# Substitutions in an antibody Fv against azurin iso-2

The target is azurin iso-2 from Methylomonas sp.: ASCETTVTSGDTMTYSTRSISVPASCAEFTVNFEHKGHMPKTGMGHNWVLAKSADVGDVAKEGAHAGADNNFVTPGDKRVIAFTPIIGGGEKTSVKFKVSALSKDEAYTYFCSYPGHFSMMRGTLKLEE

The starting Fv, numbered sequentially along each chain: VH: QVQLVQSGAEVKKPGSSVKVSCKASGYTFIFYPVSWVRQAPGQGLEYLGIIFPVFGYTNYNEKFKGRVTITADKSTSTAYMELSSLRSEDTAVYYCARVSFGYDPDSSGIDVWGQGTMVTVSS VL: DVVMTQSPLSLPVTLGQPASISCRSSQSLLDLDGNTLLYWFQQRPGQSPRRLIYKVSNRASGVPDRFSGSGSGTDFTLKISRVEAEDVGVYYCMQMLQIPYTFGQGTKLEIK

Backbone model:
């Protein structure tokens, strides 16, 4: 089981996967995020934001008010486990987080916080043995 | 009820400009791009361009480069298309249309069209 | 630009009979996420276009089940299993793979 994964997106509001499994054996987990489309981030920008499933609605709503300079993620939001910057077509980014931030008893959601993308651009993340 | 309501018909002289408005209602305006498409009498559909309201990013059909300007006013939920240096061949019905890039079964592609605005260019 | 070519451009059909419209693209319409970005629109006389089929084969809300779409790669088909009077109009295919979005020439369906 790898301690990293690659998630891609493009010129639609989609991720390449709807679920991510994080092995409990990993001390840290890396998400490599790629935008394979042609539109710039000002048109079809995407990021990858991780929070508890119960928190994602409020994280996304408050993140929209944080503005583009903050990648639509509220600075210092303790509910956000990890996030990438907003990227556009042809760009790549990554984020690493400690697996100790996850619990097997908790549901996690990753999503795009760009305004208008949250409801359709999301997936589940689990800690697994 | 998602609606796009356009401004009324216009008659213009060659060389002038026209600005057509497109008022959106029934949805969150900044969540969806707005495109503009025209149709000359008896002809097919021709794409003019698109605006993404969050940052105001636009992309235009190269055929109209330099003559078309698409803008959006987030406070009024209104998109605008301005075409300058009008010629008689610009006589057409101009449509605004909402675009979705999601995979929601009811929201992919151009899913809502305005009623159209007839622009007649004659001397 | 992606060129979209429809055939036939004129389609007279007897009421109750099937109709078939072909659309060919100058390149594959498959995007990086595995979606094929091909759409069909219906424009009734005097009306705005309306979305009929999205992503090749998915009927838009309110579209009767006599309409179906199929195809892959560069070749696509819209079928009407039994043509009704309200089906008169012009049908357009459109690609959304890349800007500028482009339409086929249109197929005028008429009842003969």
């Amino acid at each position: 089981a790898s301690c990293e994964t690659t998630v891609t997106s493009g010129d639609t509001m989609t991720y390449s996967t709807r679920s991510i499994s994080v092995p409990a054996s990993c001390a840290e987990f890396t998400v490599n995020f790629e935008h394979k489309g042609h539109m710039p981030k000002t048109g079809m920008g995407h990021n990858w934001v991780l929070a508890k499933s119960a928190d994602v609605g409020d994280v996304a709503k408050e993140g929209a008010h944080a503005g583009a300079d903050n990648n639509f993620v509220t600075p210092g939001d303790k509910r956000v486990i990890a996030f990438t910057p907003i990227i556009g077509g042809g760009e790549k980014t990554s984020v690493k987080f400690k697996v100790s931030a996850l619990s097997k008893d908790e549901a996690y959601t990753y999503f795009c916080s760009y305004p208008g993308h949250f409801s359709m651009m999301r997936g589940t993340l689990k800690l697994e043995e | 009820q998602v609606q796009l309501v356009q401004s009324g018909a216009e008659v213009k002289k060659p060389g002038s400009s026209v600005k057509v408005s497109c008022k959106a209602s029934g949805y969150t305006f900044i969540f969806y791009p707005v495109s503009w498409v025209r149709q000359a009498p008896g002809q097919g559909l021709e794409y003019l361009g698109i605006i993404f309201p969050v940052f105001g990013y636009t992309n235009y059909n190269e055929k109209f480069k330099g003559r078309v300007t698409i803008t959006a006013d987030k406070s009024t939920s209104t998109a605008y298309m301005e075409l300058s240096s009008l010629r008689s061949e610009d006589t057409a019905v101009y449509y605004c249309a909402r675009v979705s890039f999601g995979y929601d079964p009811d929201s992919s592609g151009i899913d809502v069209w305005g009623q159209g605005t007839m622009v007649t260019v004659s001397s | 630009d992606v060129v979209m070519t429809q055939s036939p451009l004129s389609l007279p059909v007897t009421l109750g009979q099937p109709a078939s419209i072909s659309c060919r693209s100058s390149q594959s319409l498959l995007d990086l996420d595995g979606n094929t970005l091909l759409y069909w629109f219906q424009q009734r006389p005097g009306q705005s276009p309306r979305r009929l089929i999205y992503k090749v084969s998915n009927r838009a809300s309110g579209v009767p089940d006599r309409f179906s779409g199929s195809g892959s790669g560069t070749d696509f088909t819209l079928k009407i299993s039994r043509v009704e009077a309200e089906d008169v109009g012009v049908y357009y295919c459109m690609q959304m793979l890349q800007i500028p979005y482009t339409f086929g020439q249109g197929t005028k369906l008429e009842i003969k």

All structures and outcomes here are predicted by a model rather than measured, and real binding may differ.

## Heavy Y57F, F101L and Y103F

The variant with heavy Y57F, F101L and Y103F has lower predicted affinity than the starting design, our initial template. In CDR-H2, heavy F57 keeps the tyrosine's contacts with target P40, T42 and G43. In CDR-H3, heavy 101 trades target T12, M39 and M44 for M13, while heavy 103 leaves target R18 and also meets M13. Reduced packing against the methionines may contribute, but no single substitution can be blamed.

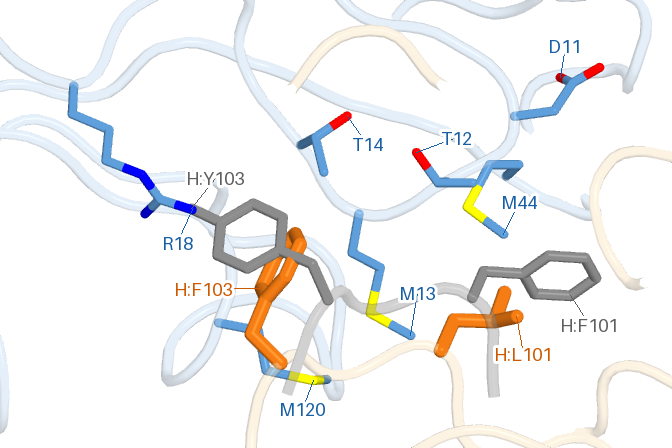
Heavy Y103F and F101L near target T12, M13, R18 and M44, with old side chains gray, new ones orange and target residues blue. Here and below, any dashes link polar atoms that lie close in one sampled model; the text goes by what most predictions agree on, which may be fewer bonds.

## Light L32F

Introduced into this binder, light L32F improves predicted binding. This CDR-L1 leucine rests against target K36, whereas phenylalanine lies against target S9 and G10. A flat ring may fit well over the backbone that such small residues leave exposed. This variant becomes the template.

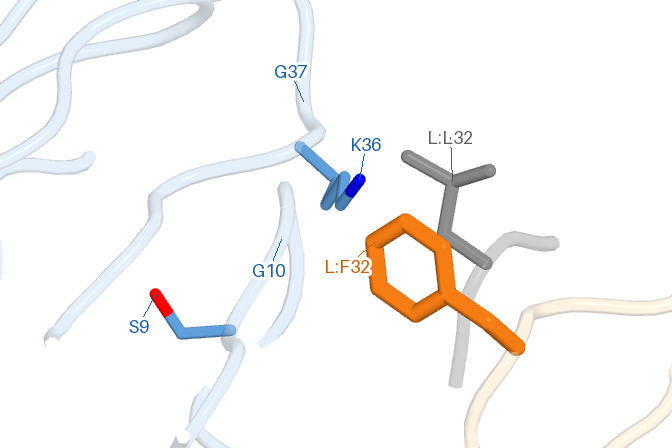
Light L32F beside target S9, G10 and K36.

## Heavy F101L and light I99L

Heavy F101L with light I99L seems to help modelled binding slightly. Heavy 101 gives up packing against target T12 and M13, keeps M44, and forms a backbone-to-backbone hydrogen bond with M13. Perhaps the smaller side chain lets the main chains approach. In CDR-L3, light 99 touches target M39 as either isomer. Their contributions cannot be separated, and both substitutions enter the template.

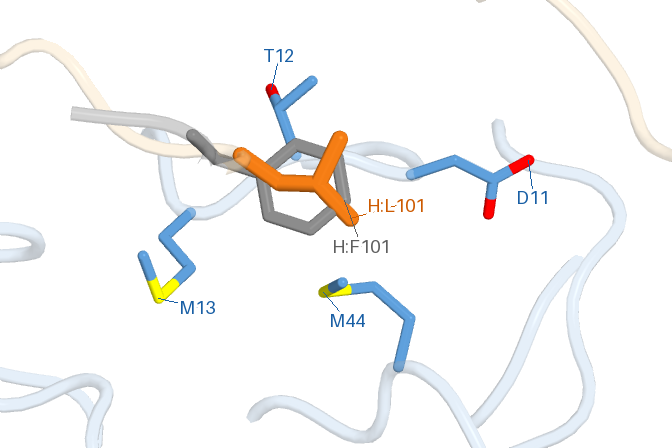
Heavy F101L among target T12, M13 and M44.

## Heavy Y103S

The heavy Y103S variant's computed affinity is slightly higher than the template's. Tyrosine leans on target T14 and R18, while serine instead hydrogen-bonds to the backbone of target M120. A short polar side chain apparently serves at least as well as the large ring here. The template now carries heavy S103.

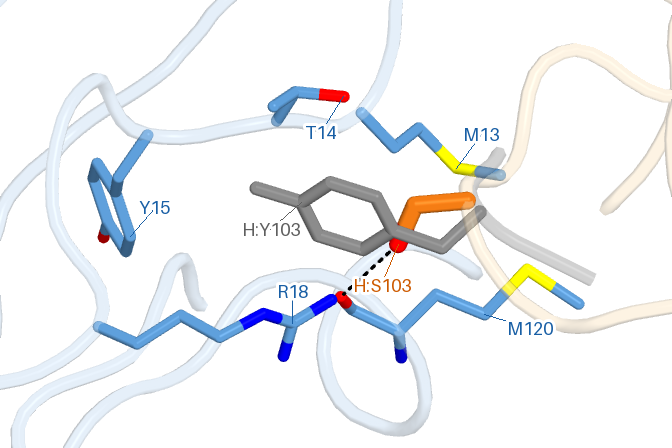
Heavy Y103S with target T14, R18 and M120.

## Heavy F55H, S103F and D104S

Together, heavy F55H, S103F and D104S are neutral for predicted binding. In CDR-H2, histidine keeps target T42 and Y114 but loses A68 and F72. Heavy F103 exchanges the bond to target M120 for contact with T12 and T14, and heavy S104 only grazes M120, where aspartate rested. Light L37 also reaches target T12. Gains and losses may cancel, and the template stays.

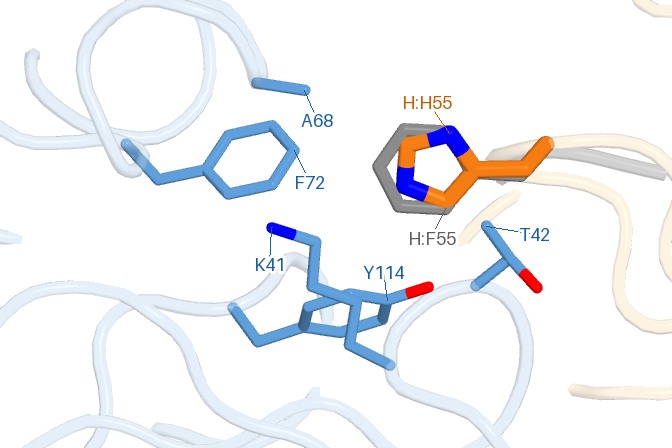
Heavy F55H near target T42, A68, F72 and Y114.

## Heavy Y57L

Heavy Y57L seems to hurt binding in the model. Leucine meets target P40, T42 and G43 just as tyrosine does, and elsewhere heavy S103 loses its bond to target M120. Keeping the same neighbours need not mean fitting equally well: a broad ring probably covers this proline and the adjoining helix better than a branched chain. The template keeps tyrosine.

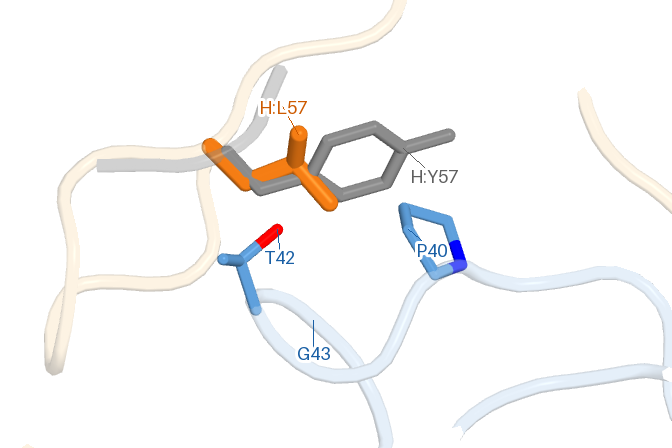
Heavy Y57L against target P40, T42 and G43.

## Heavy F55V

With heavy F55V, expected affinity is about the same as the template's. Valine retains target T42 but falls short of A68, F72 and Y114. Other residues may compensate: heavy V54 reaches target F72, and heavy D104 forms a salt bridge with target R18. Heavy S103 meanwhile swaps its bond to target M120 for contact with T14. The substitution is not carried forward.

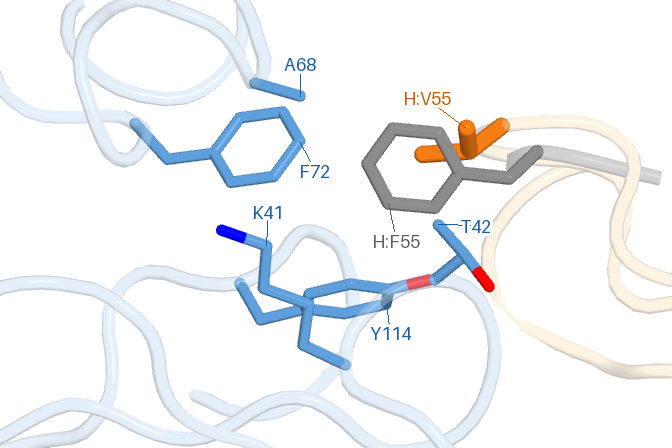
Heavy F55V with target T42, A68, F72 and Y114.

## Heavy F52L

Placed in the template, heavy F52L is a setback for predicted binding. This CDR-H2 phenylalanine spans target M39 and G43, but leucine reaches only G43. Heavy Y57 shifts from target T42 to M39, and heavy F55 loses target A68. New contacts, heavy Y32 with target M120 and heavy S103 with target T14, do not make up the difference. The ring may help position its neighbours, and it stays.

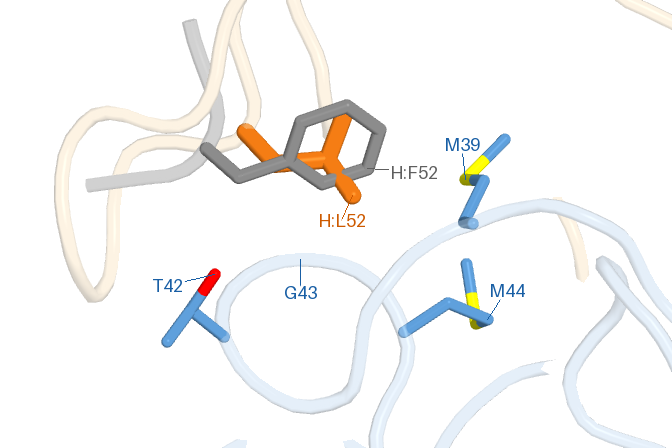
Heavy F52L beside target M39 and G43.

## Heavy F52M and S107M

Heavy F52M with S107M appears to weaken computed binding. Heavy M52 preserves contact with target M39 and G43, though a flexible chain may replace a rigid ring poorly. In CDR-H3, heavy 107 loses its hold on target M120, which heavy Y32 now touches. Either substitution could be responsible, and neither is kept.

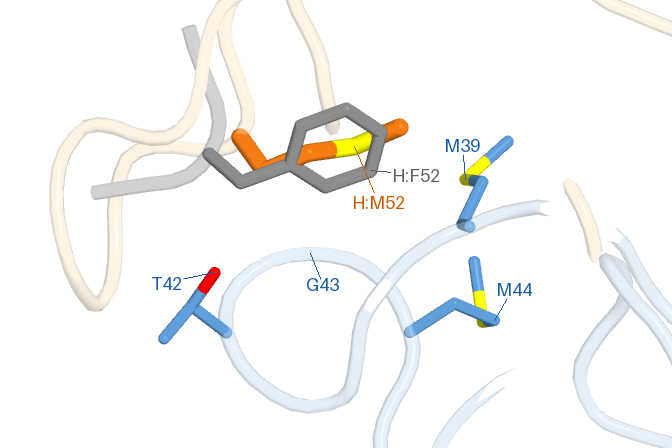
Heavy F52M near target M39, G43 and M44.

## Heavy F52N and V54F, light D33Q

The variant with heavy F52N, heavy V54F and light D33Q has far lower predicted affinity. In the template, heavy F52 covers target M39 and G43, heavy V54 sits against target Y114 and P115, and light D33 skims target T12 and T14. The model cannot place the variant reliably, so there are no new contacts to interpret. Losing the ring at heavy 52 or crowding heavy 54 are only possibilities. The template is unchanged.

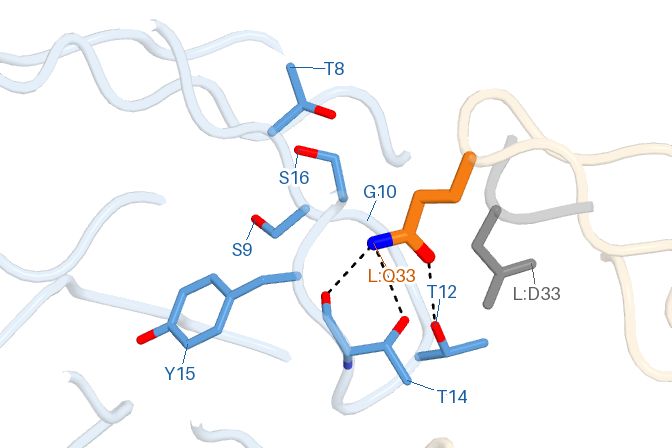
Light D33Q with target G10, T12 and T14.

## Heavy Y57T

Introduced alone, heavy Y57T is a large setback for modelled binding. Threonine hydrogen-bonds to the side chain and backbone of target T42 and still touches G43, but gives up the tyrosine's contact with P40. The bond from heavy S103 to target M120 also goes. Taken with the leucine result, this suggests that broad aromatic coverage matters more here than added hydrogen bonds, which must compete with water. Tyrosine stays.

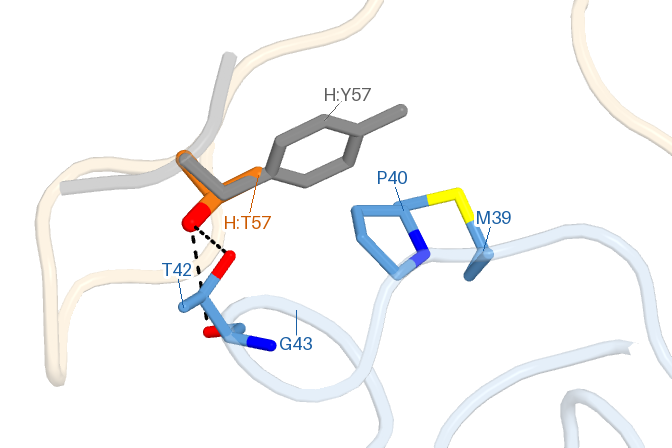
Heavy Y57T beside target P40, T42 and G43.

## Heavy F55V and light F32Y

Heavy F55V with light F32Y looks binding-neutral in the prediction. Valine again keeps only target T42, heavy V54 picks up target F72, and heavy S103 loses its bond. Light F32 has no stable contact in the current template, whereas tyrosine lies against target S9 and G10 and hydrogen-bonds to G10, T12 and T14. Since heavy F55V alone is also neutral, this network seems to add little. Neither substitution is adopted.

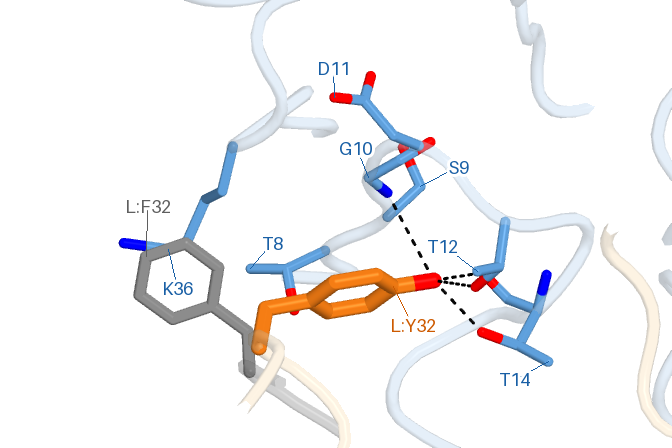
Light F32Y among target S9, G10, T12 and T14.

## Heavy F55H, S103Y and I110L

Computed affinity for the heavy F55H, S103Y and I110L variant is far below the template's. Histidine keeps the phenylalanine's neighbours and adds hydrogen bonds to target Y114 and the T42 backbone. Heavy Y103 bonds to the target M120 backbone as serine does, lies against T14 and R18, and bonds to R18. Heavy 110, in CDR-H3, has no lasting target contact in either form. These contacts do not explain the loss, and the variant is set aside.

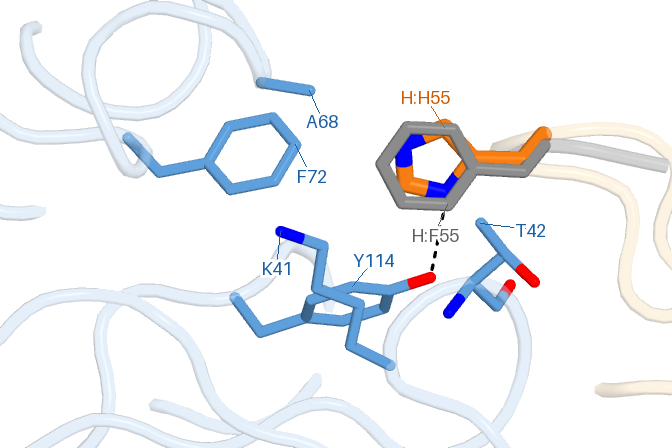
Heavy F55H amid target T42, A68, F72 and Y114.

## Light L99Y

In this binder, light L99Y is a setback for expected binding. Leucine rests on target M39, but tyrosine finds no settled partner. Heavy L101 gains packing against target M13, while heavy S103 loses its bond to target M120. Both leucine and isoleucine reach the methionine from light 99, so a medium aliphatic side chain probably fits better than a long ring. Leucine remains.

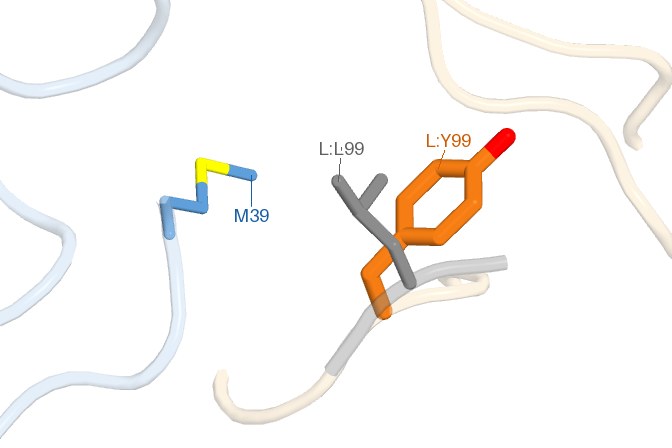
Light L99Y next to target M39.

## Heavy G102R

Heavy G102R seems to hurt predicted binding. This CDR-H3 glycine only brushes target M13 and M120, whereas arginine presses against both and hydrogen-bonds to target S119. Its neighbour, heavy S103, loses the bond to M120. The loop may need glycine's backbone freedom, or a charge may be costly between methionines. The template keeps glycine.

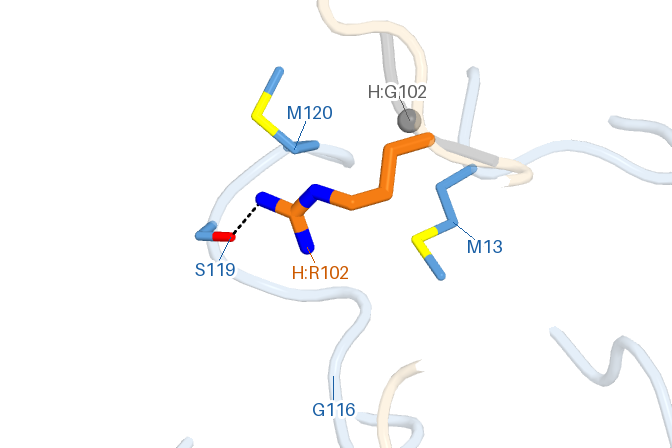
Heavy G102R with target M13, S119 and M120.

## Heavy F55M and L101F, light F32S

The variant with heavy F55M, heavy L101F and light F32S has higher predicted affinity than the template. Heavy M55 keeps target T42, A68, F72 and Y114, and heavy V54 gains F72. Heavy F101, the starting residue restored, gives up leucine's contact with target T12 and backbone bond to M13, and nestles among M13, M39 and M44. Light S32 lightly touches target K36, where phenylalanine had no steady partner.

Elsewhere, light D33 gains a hydrogen bond to target T12, and heavy S103 loses its bond to target M120. Aromatic rings pair well with methionine, which may explain part of the gain, but no substitution is tested alone. All three enter the template.

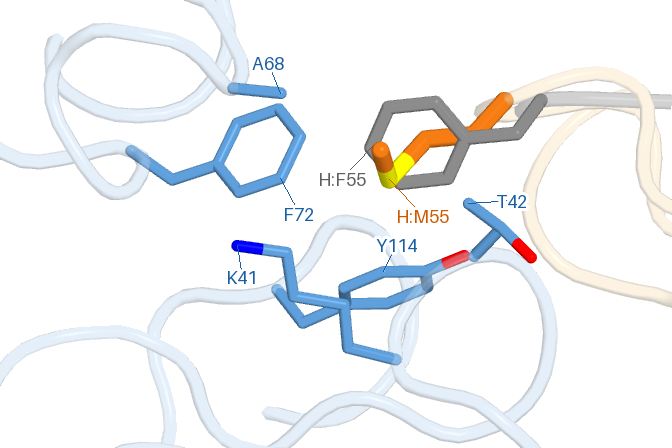
Heavy F55M against target T42, A68, F72 and Y114.

## Light L37T

Added to the new template, light L37T is neutral for modelled binding. Neither side chain at this CDR-L1 position consistently touches the target, which probably explains the tolerance. Heavy F101 gains a backbone bond with target M13 and heavy S103 meets target T14, without evident benefit. Leucine is retained.

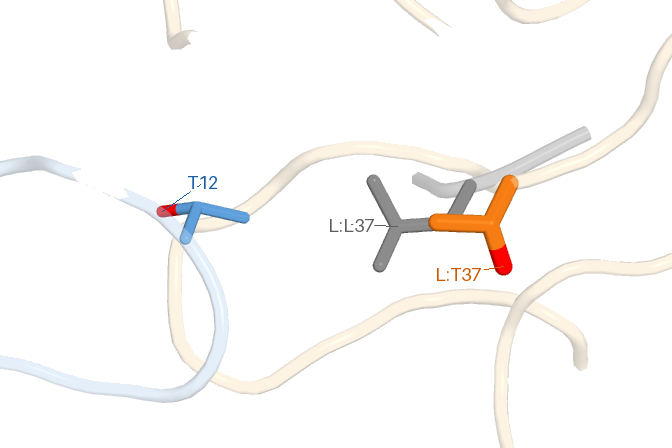
Light L37T and target T12.

## Heavy M55H

Heavy M55H appears to hurt computed binding. Histidine holds target T42 and Y114 but loses A68 and F72. Heavy V54 also lets go of target F72 and P115, and heavy F101 of target M39. A polar ring probably suits this largely hydrophobic patch less well than methionine, although the earlier neutral combination containing histidine suggests that context matters. Methionine stays.

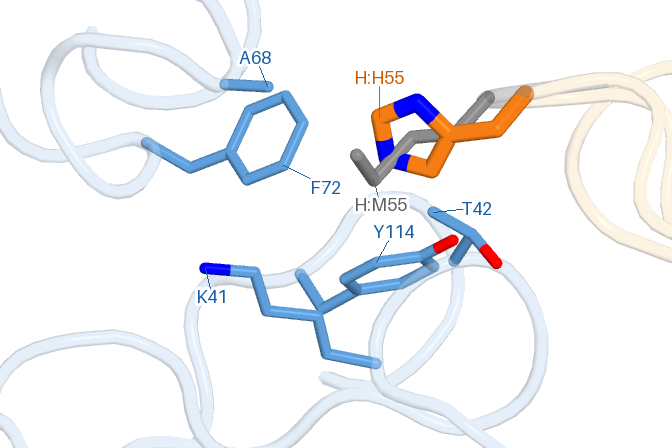
Heavy M55H near target T42, A68, F72 and Y114.

## Heavy M55L

The heavy M55L variant's expected affinity is about equal to the template's. Leucine keeps target T42 and A68 but not F72 or Y114. Meanwhile light S32 settles against target K36, and light D33 bonds to the backbone of target G10. As with valine, a shorter nonpolar side chain seems to be tolerated. The template is unchanged.

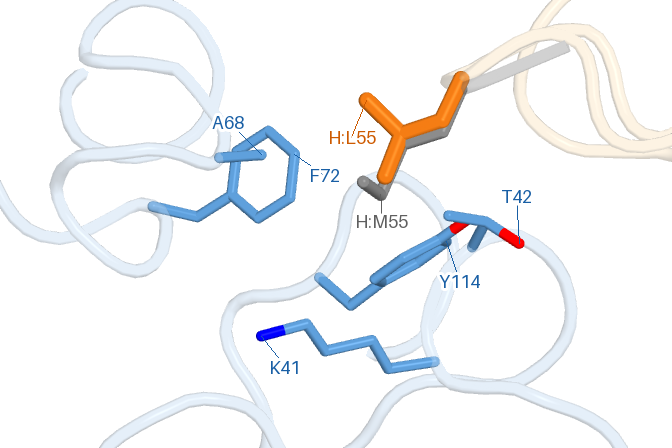
Heavy M55L with target T42, A68, F72 and Y114.

## The resulting design

The best design overall carries heavy F55M and Y103S with light L32S and I99L, and is predicted to bind far better than the start.

Its sequence: VH: QVQLVQSGAEVKKPGSSVKVSCKASGYTFIFYPVSWVRQAPGQGLEYLGIIFPVMGYTNYNEKFKGRVTITADKSTSTAYMELSSLRSEDTAVYYCARVSFGSDPDSSGIDVWGQGTMVTVSS VL: DVVMTQSPLSLPVTLGQPASISCRSSQSLLDSDGNTLLYWFQQRPGQSPRRLIYKVSNRASGVPDRFSGSGSGTDFTLKISRVEAEDVGVYYCMQMLQLPYTFGQGTKLEIK

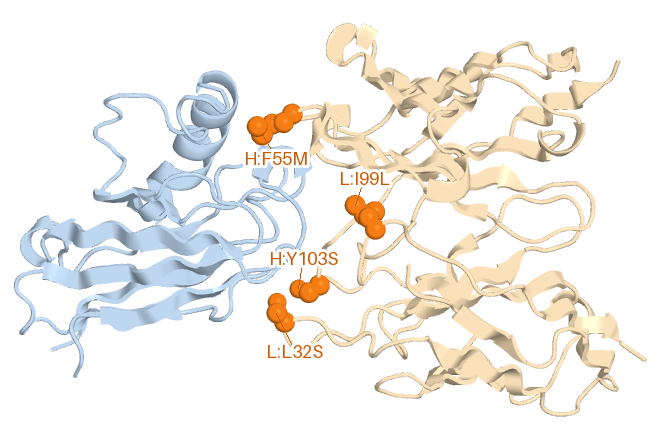
The whole final complex, with the target pale blue, the binder pale orange and side chains that differ from the start as orange spheres.

## What this target wants from a binder

The predictions favor nonpolar packing over the target's methionine-rich loops and the helix at K41 to G43. The clearest preferences are aromatic: phenylalanine at heavy 52 over target M39 and G43, and tyrosine at heavy 57 over target P40, T42 and G43. Heavy 55 accepts several nonpolar side chains, with methionine in the best design. Heavy V54 and F31 extend the surface across target F72 and Y114 to G116.

Target M13, M39 and M44 take a hydrophobic residue at heavy 101, where phenylalanine and leucine each appear in an improved combination, supported by an aliphatic residue at light 99. The predictions favor glycine over arginine at heavy 102 and, slightly, serine over tyrosine at heavy 103, although the serine's hydrogen bond is absent from the best design. Heavy D104 rests on target M120, and light D33 hydrogen-bonds to target T12 and T14. At light 32, phenylalanine outperforms leucine, yet the best design has serine, so a ring seems optional.

The predictions argue against removing the rings at heavy 52 and 57, placing tyrosine at light 99, and, in most settings, placing histidine at heavy 55. They also warn against judging by hydrogen bonds alone: several variants add them while modelled binding stays level or falls.